The target is a transcriptional regulator from Burkholderiaceae, or possibly one domain of it. The binding site spans a strand and a neighbouring helix, and the binder is an antibody Fv.

Target sequence: MNRTIRYKGYEVAPAAARLPNGLFAANLTIEKASGGPSSHAVSFDAIDFFFEEEHALAYASRWGRLWVDTHA

Starting design: VH: QVQLVQSGAEVKKPGASVKVSCKASGYTLSDYITHWVRQAPGQGLEWMGYIDPYLDLVKYNEKFKGKATMTSDTSASTAYMELSSLRSDDTAVYYCARSEVLKPAMDYWGQGTTVTVSS VL: DIVMTQSPSTLSASVGDRVTITCKASQSVYRNLAWYQQKPGKAPKLLISDASTLQSGVPSRFSGSGSGTEFTLTISSLQPDDFATYFCQQYWGITATFGQGTKLEIK

Here is the predicted structure of the unmutated complex.
Amino acid sequence: MNRTIRYKGYEVAPAAARLPNGLFAANLTIEKASGGPSSHAVSFDAIDFFFEEEHALAYASRWGRLWVDTHA
Amino acid sequence: QVQLVQSGAEVKKPGASVKVSCKASGYTLSDYITHWVRQAPGQGLEWMGYIDPYLDLVKYNEKFKGKATMTSDTSASTAYMELSSLRSDDTAVYYCARSEVLKPAMDYWGQGTTVTVSS
Amino acid sequence: DIVMTQSPSTLSASVGDRVTITCKASQSVYRNLAWYQQKPGKAPKLLISDASTLQSGVPSRFSGSGSGTEFTLTISSLQPDDFATYFCQQYWGITATFGQGTKLEIK
Repeated sequence: MNRTIRYKGYEVAPAAARLPNGLFAANLTIEKASGGPSSHAVSFDAIDFFFEEEHALAYASRWGRLWVDTHA
Repeated sequence: QVQLVQSGAEVKKPGASVKVSCKASGYTLSDYITHWVRQAPGQGLEWMGYIDPYLDLVKYNEKFKGKATMTSDTSASTAYMELSSLRSDDTAVYYCARSEVLKPAMDYWGQGTTVTVSS
Repeated sequence: DIVMTQSPSTLSASVGDRVTITCKASQSVYRNLAWYQQKPGKAPKLLISDASTLQSGVPSRFSGSGSGTEFTLTISSLQPDDFATYFCQQYWGITATFGQGTKLEIK
């Protein structure tokens, strides 16, 4: 599911990775939108785990915005 | 000054319920995660779960799902945990603690609330 | 659940000693590990987050190291105020878990 948002010049792409045990890992990629071909994405895997996909996505999205707020 | 102040000690009979409060001051409750941790007499610490008031999201330790109910009232700057169907092995000190969303370690703790369940 | 096993369970030491407490995880928790100090009748106090980051206001004689499955808390020169119980805690898995605690006693 594509939940990518544009936030303060960054592309924040949350994801929920379904695990074999039925849990969802909250994953996240953040990339500076205006950086061109040499931009580097920062990936965060399994920042938390949830029983529901929508909780993992919401958490990763909030986490990503807060990360941008503190690192921009 | 960041502070979490919990409600006072409770003595309950088996089968009753108790609701513990955790009043936050010095920060905005919805900007942080509030955890609940228990410690039975003479024992270690056990994580019960957390609430994210901004997302209205609660994550329970499966052991306490159905036993504990975590809520918050952001206008009162207070988190709550209710324990239902109390048994003698629910006797413990119950702590609230906060963490930053980006830094999940629990940096400030309430003073603890002793809940005693006696038959 | 990820089981956190501390060793030793009880440690006797003298003021001035260098003390090391270990914490082993049943699976990798990467660097998602915290150390807490607890004195009788008091709430735990955060000492170290992310395996090695010292919390503000914690004396520099405390240090943490490790990653993956094995972690240590070190007190370089033990002070009278350091006699307490110490807990490690992982925050990687679905359920955060604590070690069983290490009681540090005066020798």

Heavy-chain and light-chain residues carry the prefixes H: and L: and are numbered sequentially along each chain. Target residues have no prefix. The strand and its adjoining loop present Asp48, Phe49, Phe50 and Phe51, while the helix presents Tyr59, Arg62, Trp63 and Leu66. Every structure and outcome here reflects a computational prediction, not a laboratory measurement.

The starting antibody is the initial working design. The first mutation, H:p.Tyr54Ser in CDR-H2, replaces a ring that rests against Arg62. Predicted binding suffers greatly. No reliable pose emerges, but a likely reason is that serine is too small to cover the arginine as a ring can.

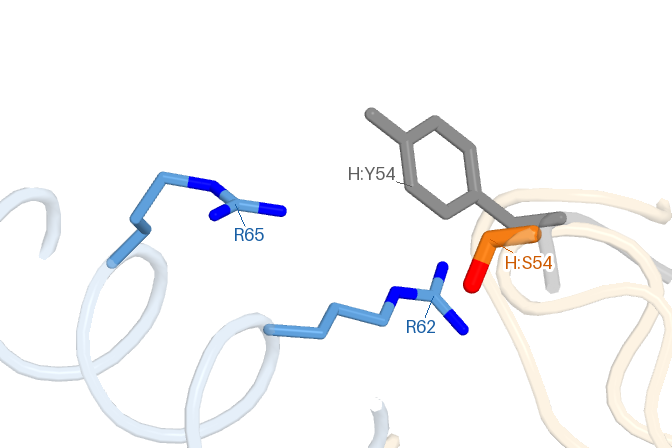
H:p.Tyr54Ser is overlaid on the earlier pose near Arg62 and Arg65, with the old side chain gray, the new one orange and target residues blue. Dashes in these pictures mark polar contacts in a single prediction; the description keeps to bonds found in a majority of the models.

The next design pairs H:p.Asp52Glu, which lengthens the CDR-H2 acid salt-bridged to Arg62, with L:p.Trp92Leu, which replaces a CDR-L3 ring lying against Ala46 and Phe49. The pair may render the antibody a far weaker binder, according to the prediction. The complex is uncertain, and either a displaced charge or lost aromatic surface could be responsible.

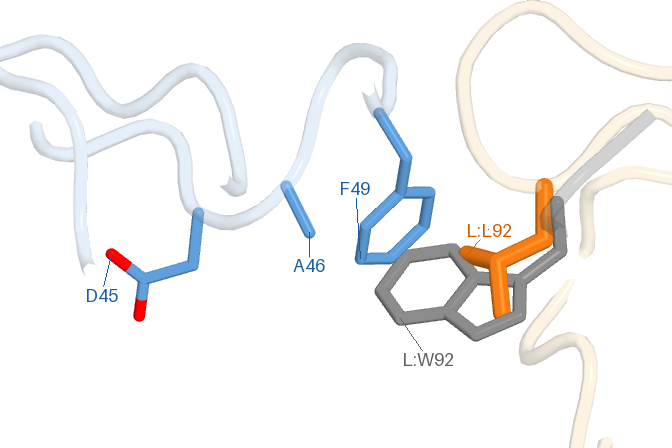
L:p.Trp92Leu is overlaid on the earlier pose beside Asp45, Ala46 and Phe49.

H:p.Ile33Met changes a CDR-H1 residue that grazes Arg62, and L:p.Gly93Tyr changes a CDR-L3 residue that grazes Asp48 and Phe49. With both in place, the target is predicted to be engaged far worse than by the working design. The antibody finds no dependable placement. Tyrosine may crowd a spot suited to glycine, though the methionine could also contribute.

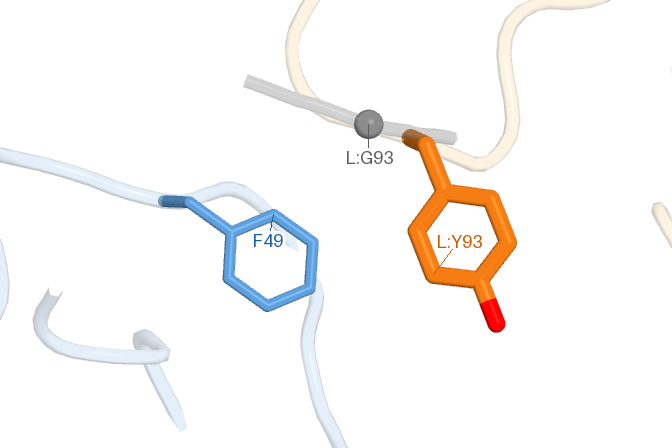
L:p.Gly93Tyr is shown beside Phe49.

H:p.Met106Leu alters a CDR-H3 residue with no persistent target contact. It comes with L:p.Ile94Tyr in CDR-L3, where isoleucine sits against Leu23, Phe49, Phe50 and Phe51. The computed verdict is that the pair stabilizes binding, and both mutations enter the working design. L:Tyr94 touches Leu23, Phe49 and Phe51 but not Phe50, while H:Leu106 still makes no lasting contact. A ring may suit this aromatic patch, although an indirect effect of the leucine cannot be excluded.

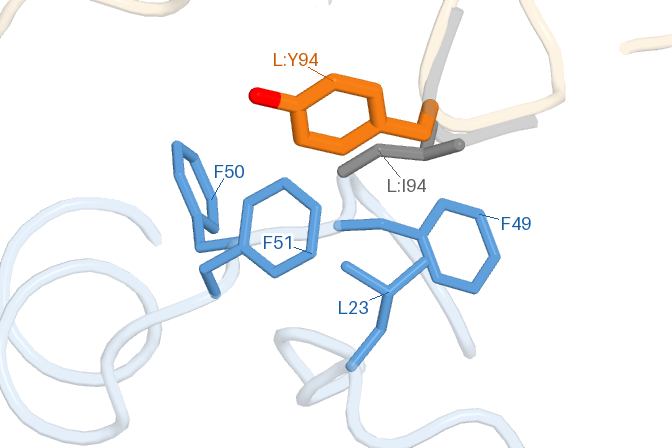
L:p.Ile94Tyr is shown among Leu23, Phe49, Phe50 and Phe51.

In CDR-H2, H:p.Tyr50His replaces a hydrogen-bond partner of Asp48, and H:p.Leu55Arg replaces a leucine nestled against Ala58, Tyr59 and Arg62. The expectation is that together they weaken binding severely. No trustworthy pose is available to explain why. Histidine may fall short of Asp48, and the new arginine may be repelled by Arg62.

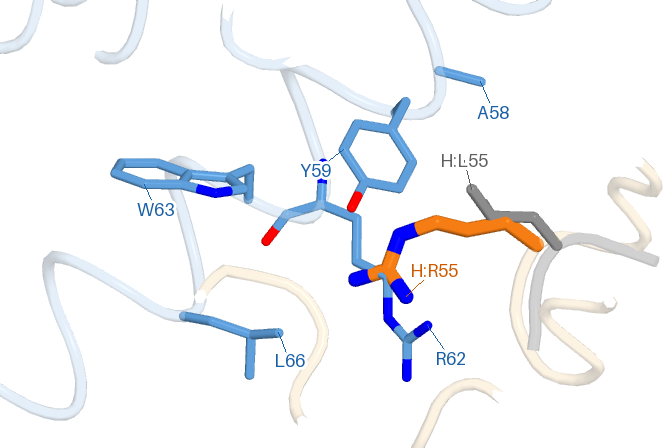
H:p.Leu55Arg is overlaid on the earlier pose near Ala58, Tyr59, Arg62, Trp63 and Leu66.

L:p.Tyr94Leu, made alone, exchanges the ring touching Leu23, Phe49 and Phe51 for an aliphatic side chain. It would seem to leave predicted affinity lower, so tyrosine stays. Leucine reaches the same residues, so the contacts alone do not explain the difference. A broad ring may simply fit the phenylalanines better.

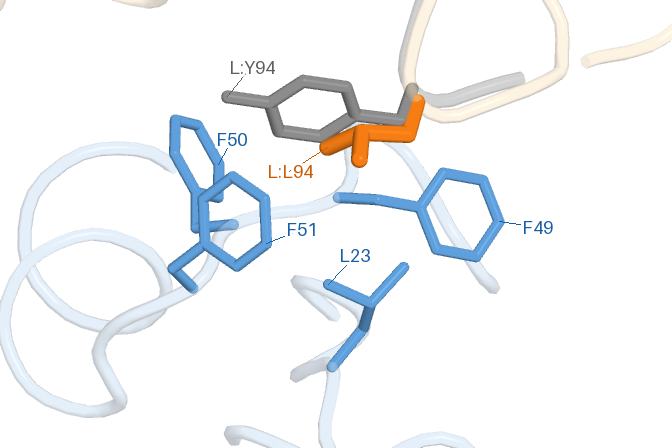
L:p.Tyr94Leu is shown with Leu23, Phe49, Phe50 and Phe51.

H:p.Ile33Leu revisits the residue that grazes Arg62, alongside H:p.Val58Ile at a CDR-H2 position without a stable target contact. Modelled binding improves, and both mutations are carried forward. H:Leu33 now brushes Tyr59, H:Ile58 still has no stable contact, and H:Val101 in CDR-H3 gains packing against Tyr59. These conservative changes may help the loops settle on the helix, but neither can be credited alone.

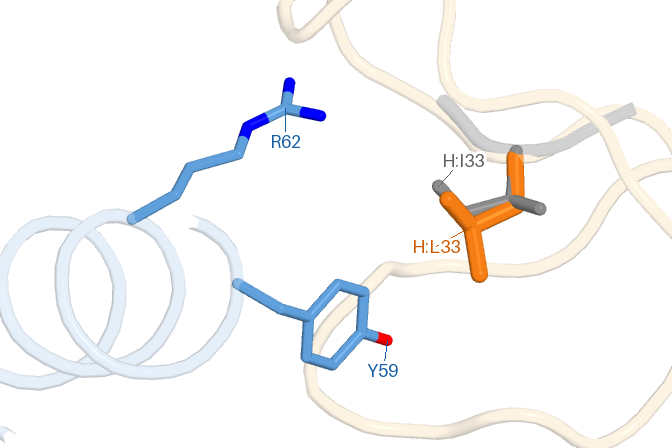
H:p.Ile33Leu is shown near Tyr59 and Arg62.

H:p.Tyr50Leu removes the side chain hydrogen-bonded to Asp48, while L:p.Tyr94Val shrinks the one against Leu23, Phe49 and Phe51. The prediction is that they may render the antibody much less potent at binding than the working design. The pose is unresolved, but leucine cannot supply that hydrogen bond, and valine probably covers less of the hydrophobic patch.

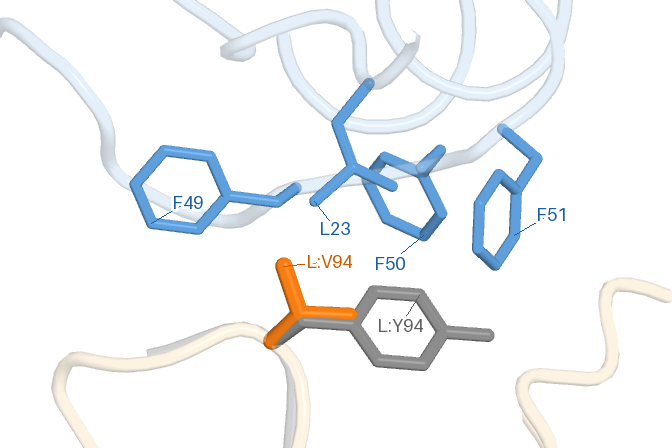
L:p.Tyr94Val is overlaid on the earlier pose among Leu23, Phe49, Phe50 and Phe51.

H:p.Asp52Tyr replaces the acid paired with Arg62, and H:p.Leu102Tyr enlarges a CDR-H3 residue lying on Trp63, Leu66 and Trp67. With these tyrosines in place, computed engagement of the target is much poorer. No convincing complex forms. Loss of the salt bridge is a plausible cause, as is crowding against the helix.

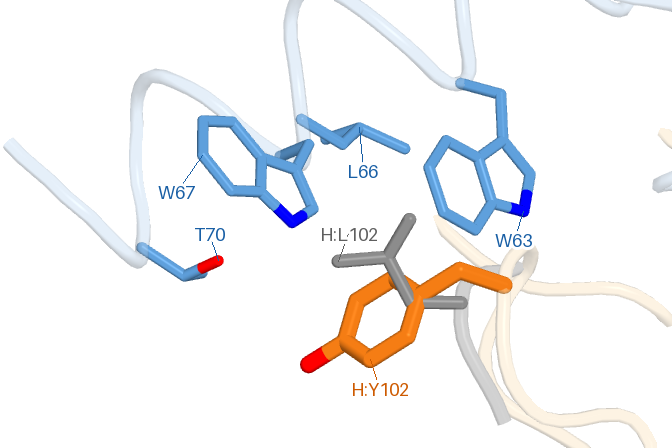
H:p.Leu102Tyr is overlaid on the earlier pose beside Trp63, Leu66, Trp67 and Thr70.

H:p.Val101Pro changes a residue that contacts Tyr59, Trp63 and Leu66 and makes a backbone hydrogen bond to Trp63. Its companion, L:p.Trp92Phe, trims the ring against Ala46 and Phe49. The predicted verdict is strongly destabilizing for binding, and the new contacts cannot be read with confidence. Proline restricts the backbone and lacks an amide hydrogen, so it may disturb CDR-H3, while phenylalanine may cover too little surface.

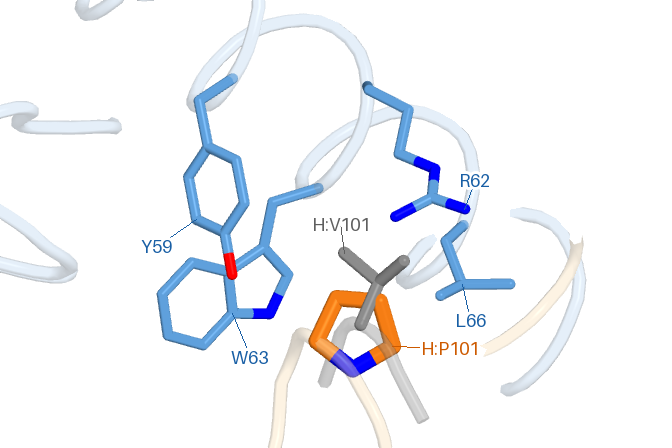
H:p.Val101Pro is shown with Tyr59, Arg62, Trp63 and Leu66.

L:p.Gly93Val and L:p.Tyr94Arg change neighbours: the glycine lightly touches Phe49, and the tyrosine meets Leu23, Phe49 and Phe51. The computed guess is that the pair weakens binding sharply. With no settled pose, the reasons are tentative. Valine may strain the loop, and arginine brings a charge to a nonpolar patch.

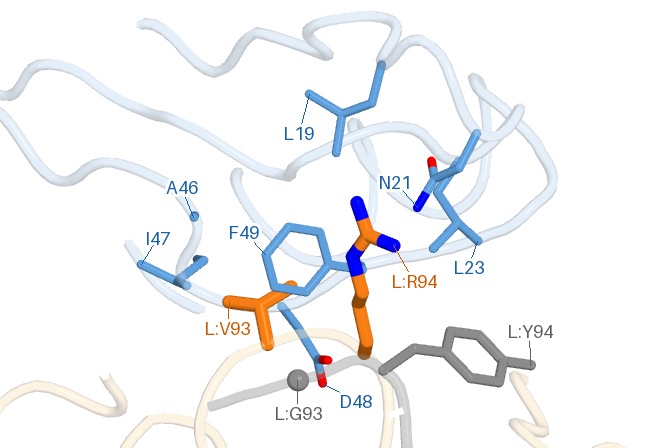
L:p.Gly93Val and L:p.Tyr94Arg are overlaid on the earlier pose near Leu23, Ala46, Asp48 and Phe49.

H:p.Tyr50Trp changes only the residue hydrogen-bonded to Asp48. It would seem to leave modelled affinity far lower. No credible pose results, but this single mutation suggests that an aromatic ring is not enough here. Tryptophan is bulkier and lacks tyrosine's hydroxyl, and either difference could matter.

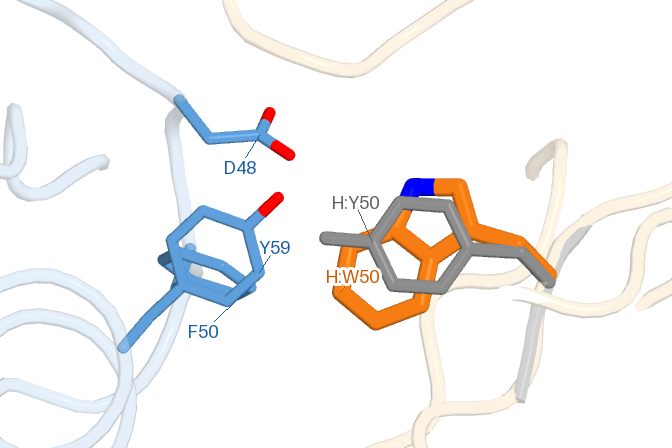
H:p.Tyr50Trp is overlaid on the earlier pose beside Asp48, Phe50 and Tyr59.

H:p.Tyr50Phe removes just the hydroxyl directed at Asp48, while H:p.Leu55Phe puts a ring where leucine meets Ala58, Tyr59 and Arg62. Predicted binding suffers heavily, and the arrangement of the complex is unclear. A need for the hydroxyl would fit every substitution at H:Tyr50, though extra bulk against the helix could also account for this result.

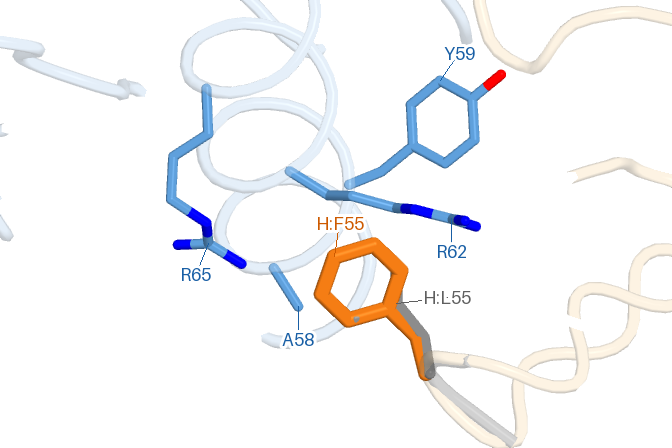
H:p.Leu55Phe is overlaid on the earlier pose near Ala58, Tyr59, Arg62 and Arg65.

L:p.Ala96Arg places a long, positive side chain in CDR-L3, where alanine makes no consistent target contact. It is predicted to render the antibody a stronger binder, and it joins the working design. L:Arg96 forms a salt bridge with Asp48, and elsewhere H:Asp52 gains packing against Arg62. Arginine probably helps by reaching an acid that alanine cannot, while H:Tyr50 and H:Lys59 keep their own bonds to it.

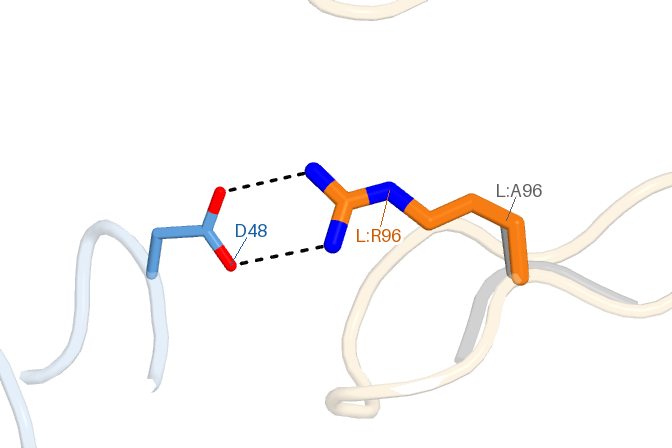
L:p.Ala96Arg is shown with Asp48.

H:p.Leu55Ile shifts the branch point of the side chain against Ala58, Tyr59 and Arg62. With it in place, the target is predicted to be engaged about as well as by the working design, which keeps its leucine. Isoleucine touches the same residues, and H:Lys59 and L:Tyr94 pick up contact with Phe50 to no evident benefit. Similar size and hydrophobicity likely explain the tolerance.

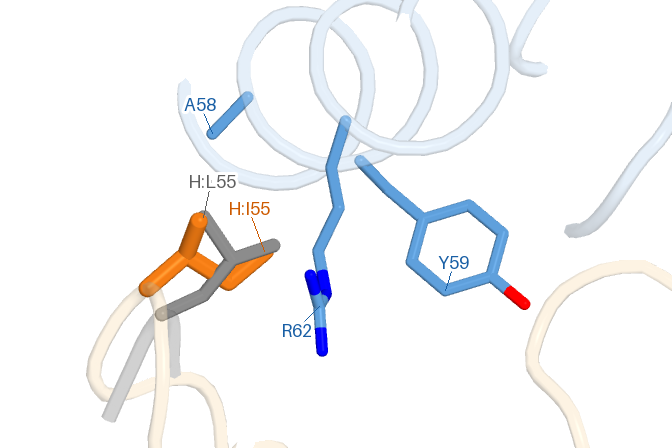
H:p.Leu55Ile is shown against Ala58, Tyr59 and Arg62.

The best design overall carries H:p.Ile33Leu, H:p.Val58Ile, H:p.Met106Leu, L:p.Ile94Tyr and L:p.Ala96Arg. It is predicted to bind far better than the starting antibody, and its interface is modelled with confidence.

Final design: VH: QVQLVQSGAEVKKPGASVKVSCKASGYTLSDYLTHWVRQAPGQGLEWMGYIDPYLDLIKYNEKFKGKATMTSDTSASTAYMELSSLRSDDTAVYYCARSEVLKPALDYWGQGTTVTVSS VL: DIVMTQSPSTLSASVGDRVTITCKASQSVYRNLAWYQQKPGKAPKLLISDASTLQSGVPSRFSGSGSGTEFTLTISSLQPDDFATYFCQQYWGYTRTFGQGTKLEIK

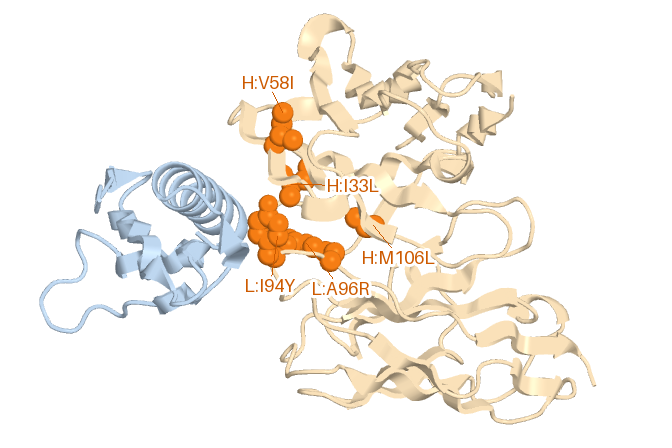
The whole final complex shows the target in pale blue, the binder in pale orange and the side chains that differ from the start as orange spheres.

Against this target, the predictions favor complementary partners for Asp48 and Arg62, surrounded by well-fitted hydrophobic packing. Asp48 takes a hydrogen bond from H:Tyr50 and salt bridges from H:Lys59 and L:Arg96. Arg62 takes a short acid at H:Asp52, a ring at H:Tyr54 and a backbone hydrogen bond from H:Ser30. Around Phe49, the favored side chains are aromatic, L:Trp92 and L:Tyr94, with glycine between them. Along the helix they are aliphatic: H:Val101, H:Leu102 and H:Leu55, where isoleucine serves about equally well.

Single mutations give the clearest support for keeping the tyrosines H:Tyr50, H:Tyr54 and L:Tyr94 and for adding L:Arg96. Paired mutations suggest, less certainly, avoiding changes to H:Asp52, a smaller residue at L:Trp92, bulk at L:Gly93 or H:Leu102, proline at H:Val101, a ring at H:Leu55, and positive charge at H:Leu55 or L:Tyr94.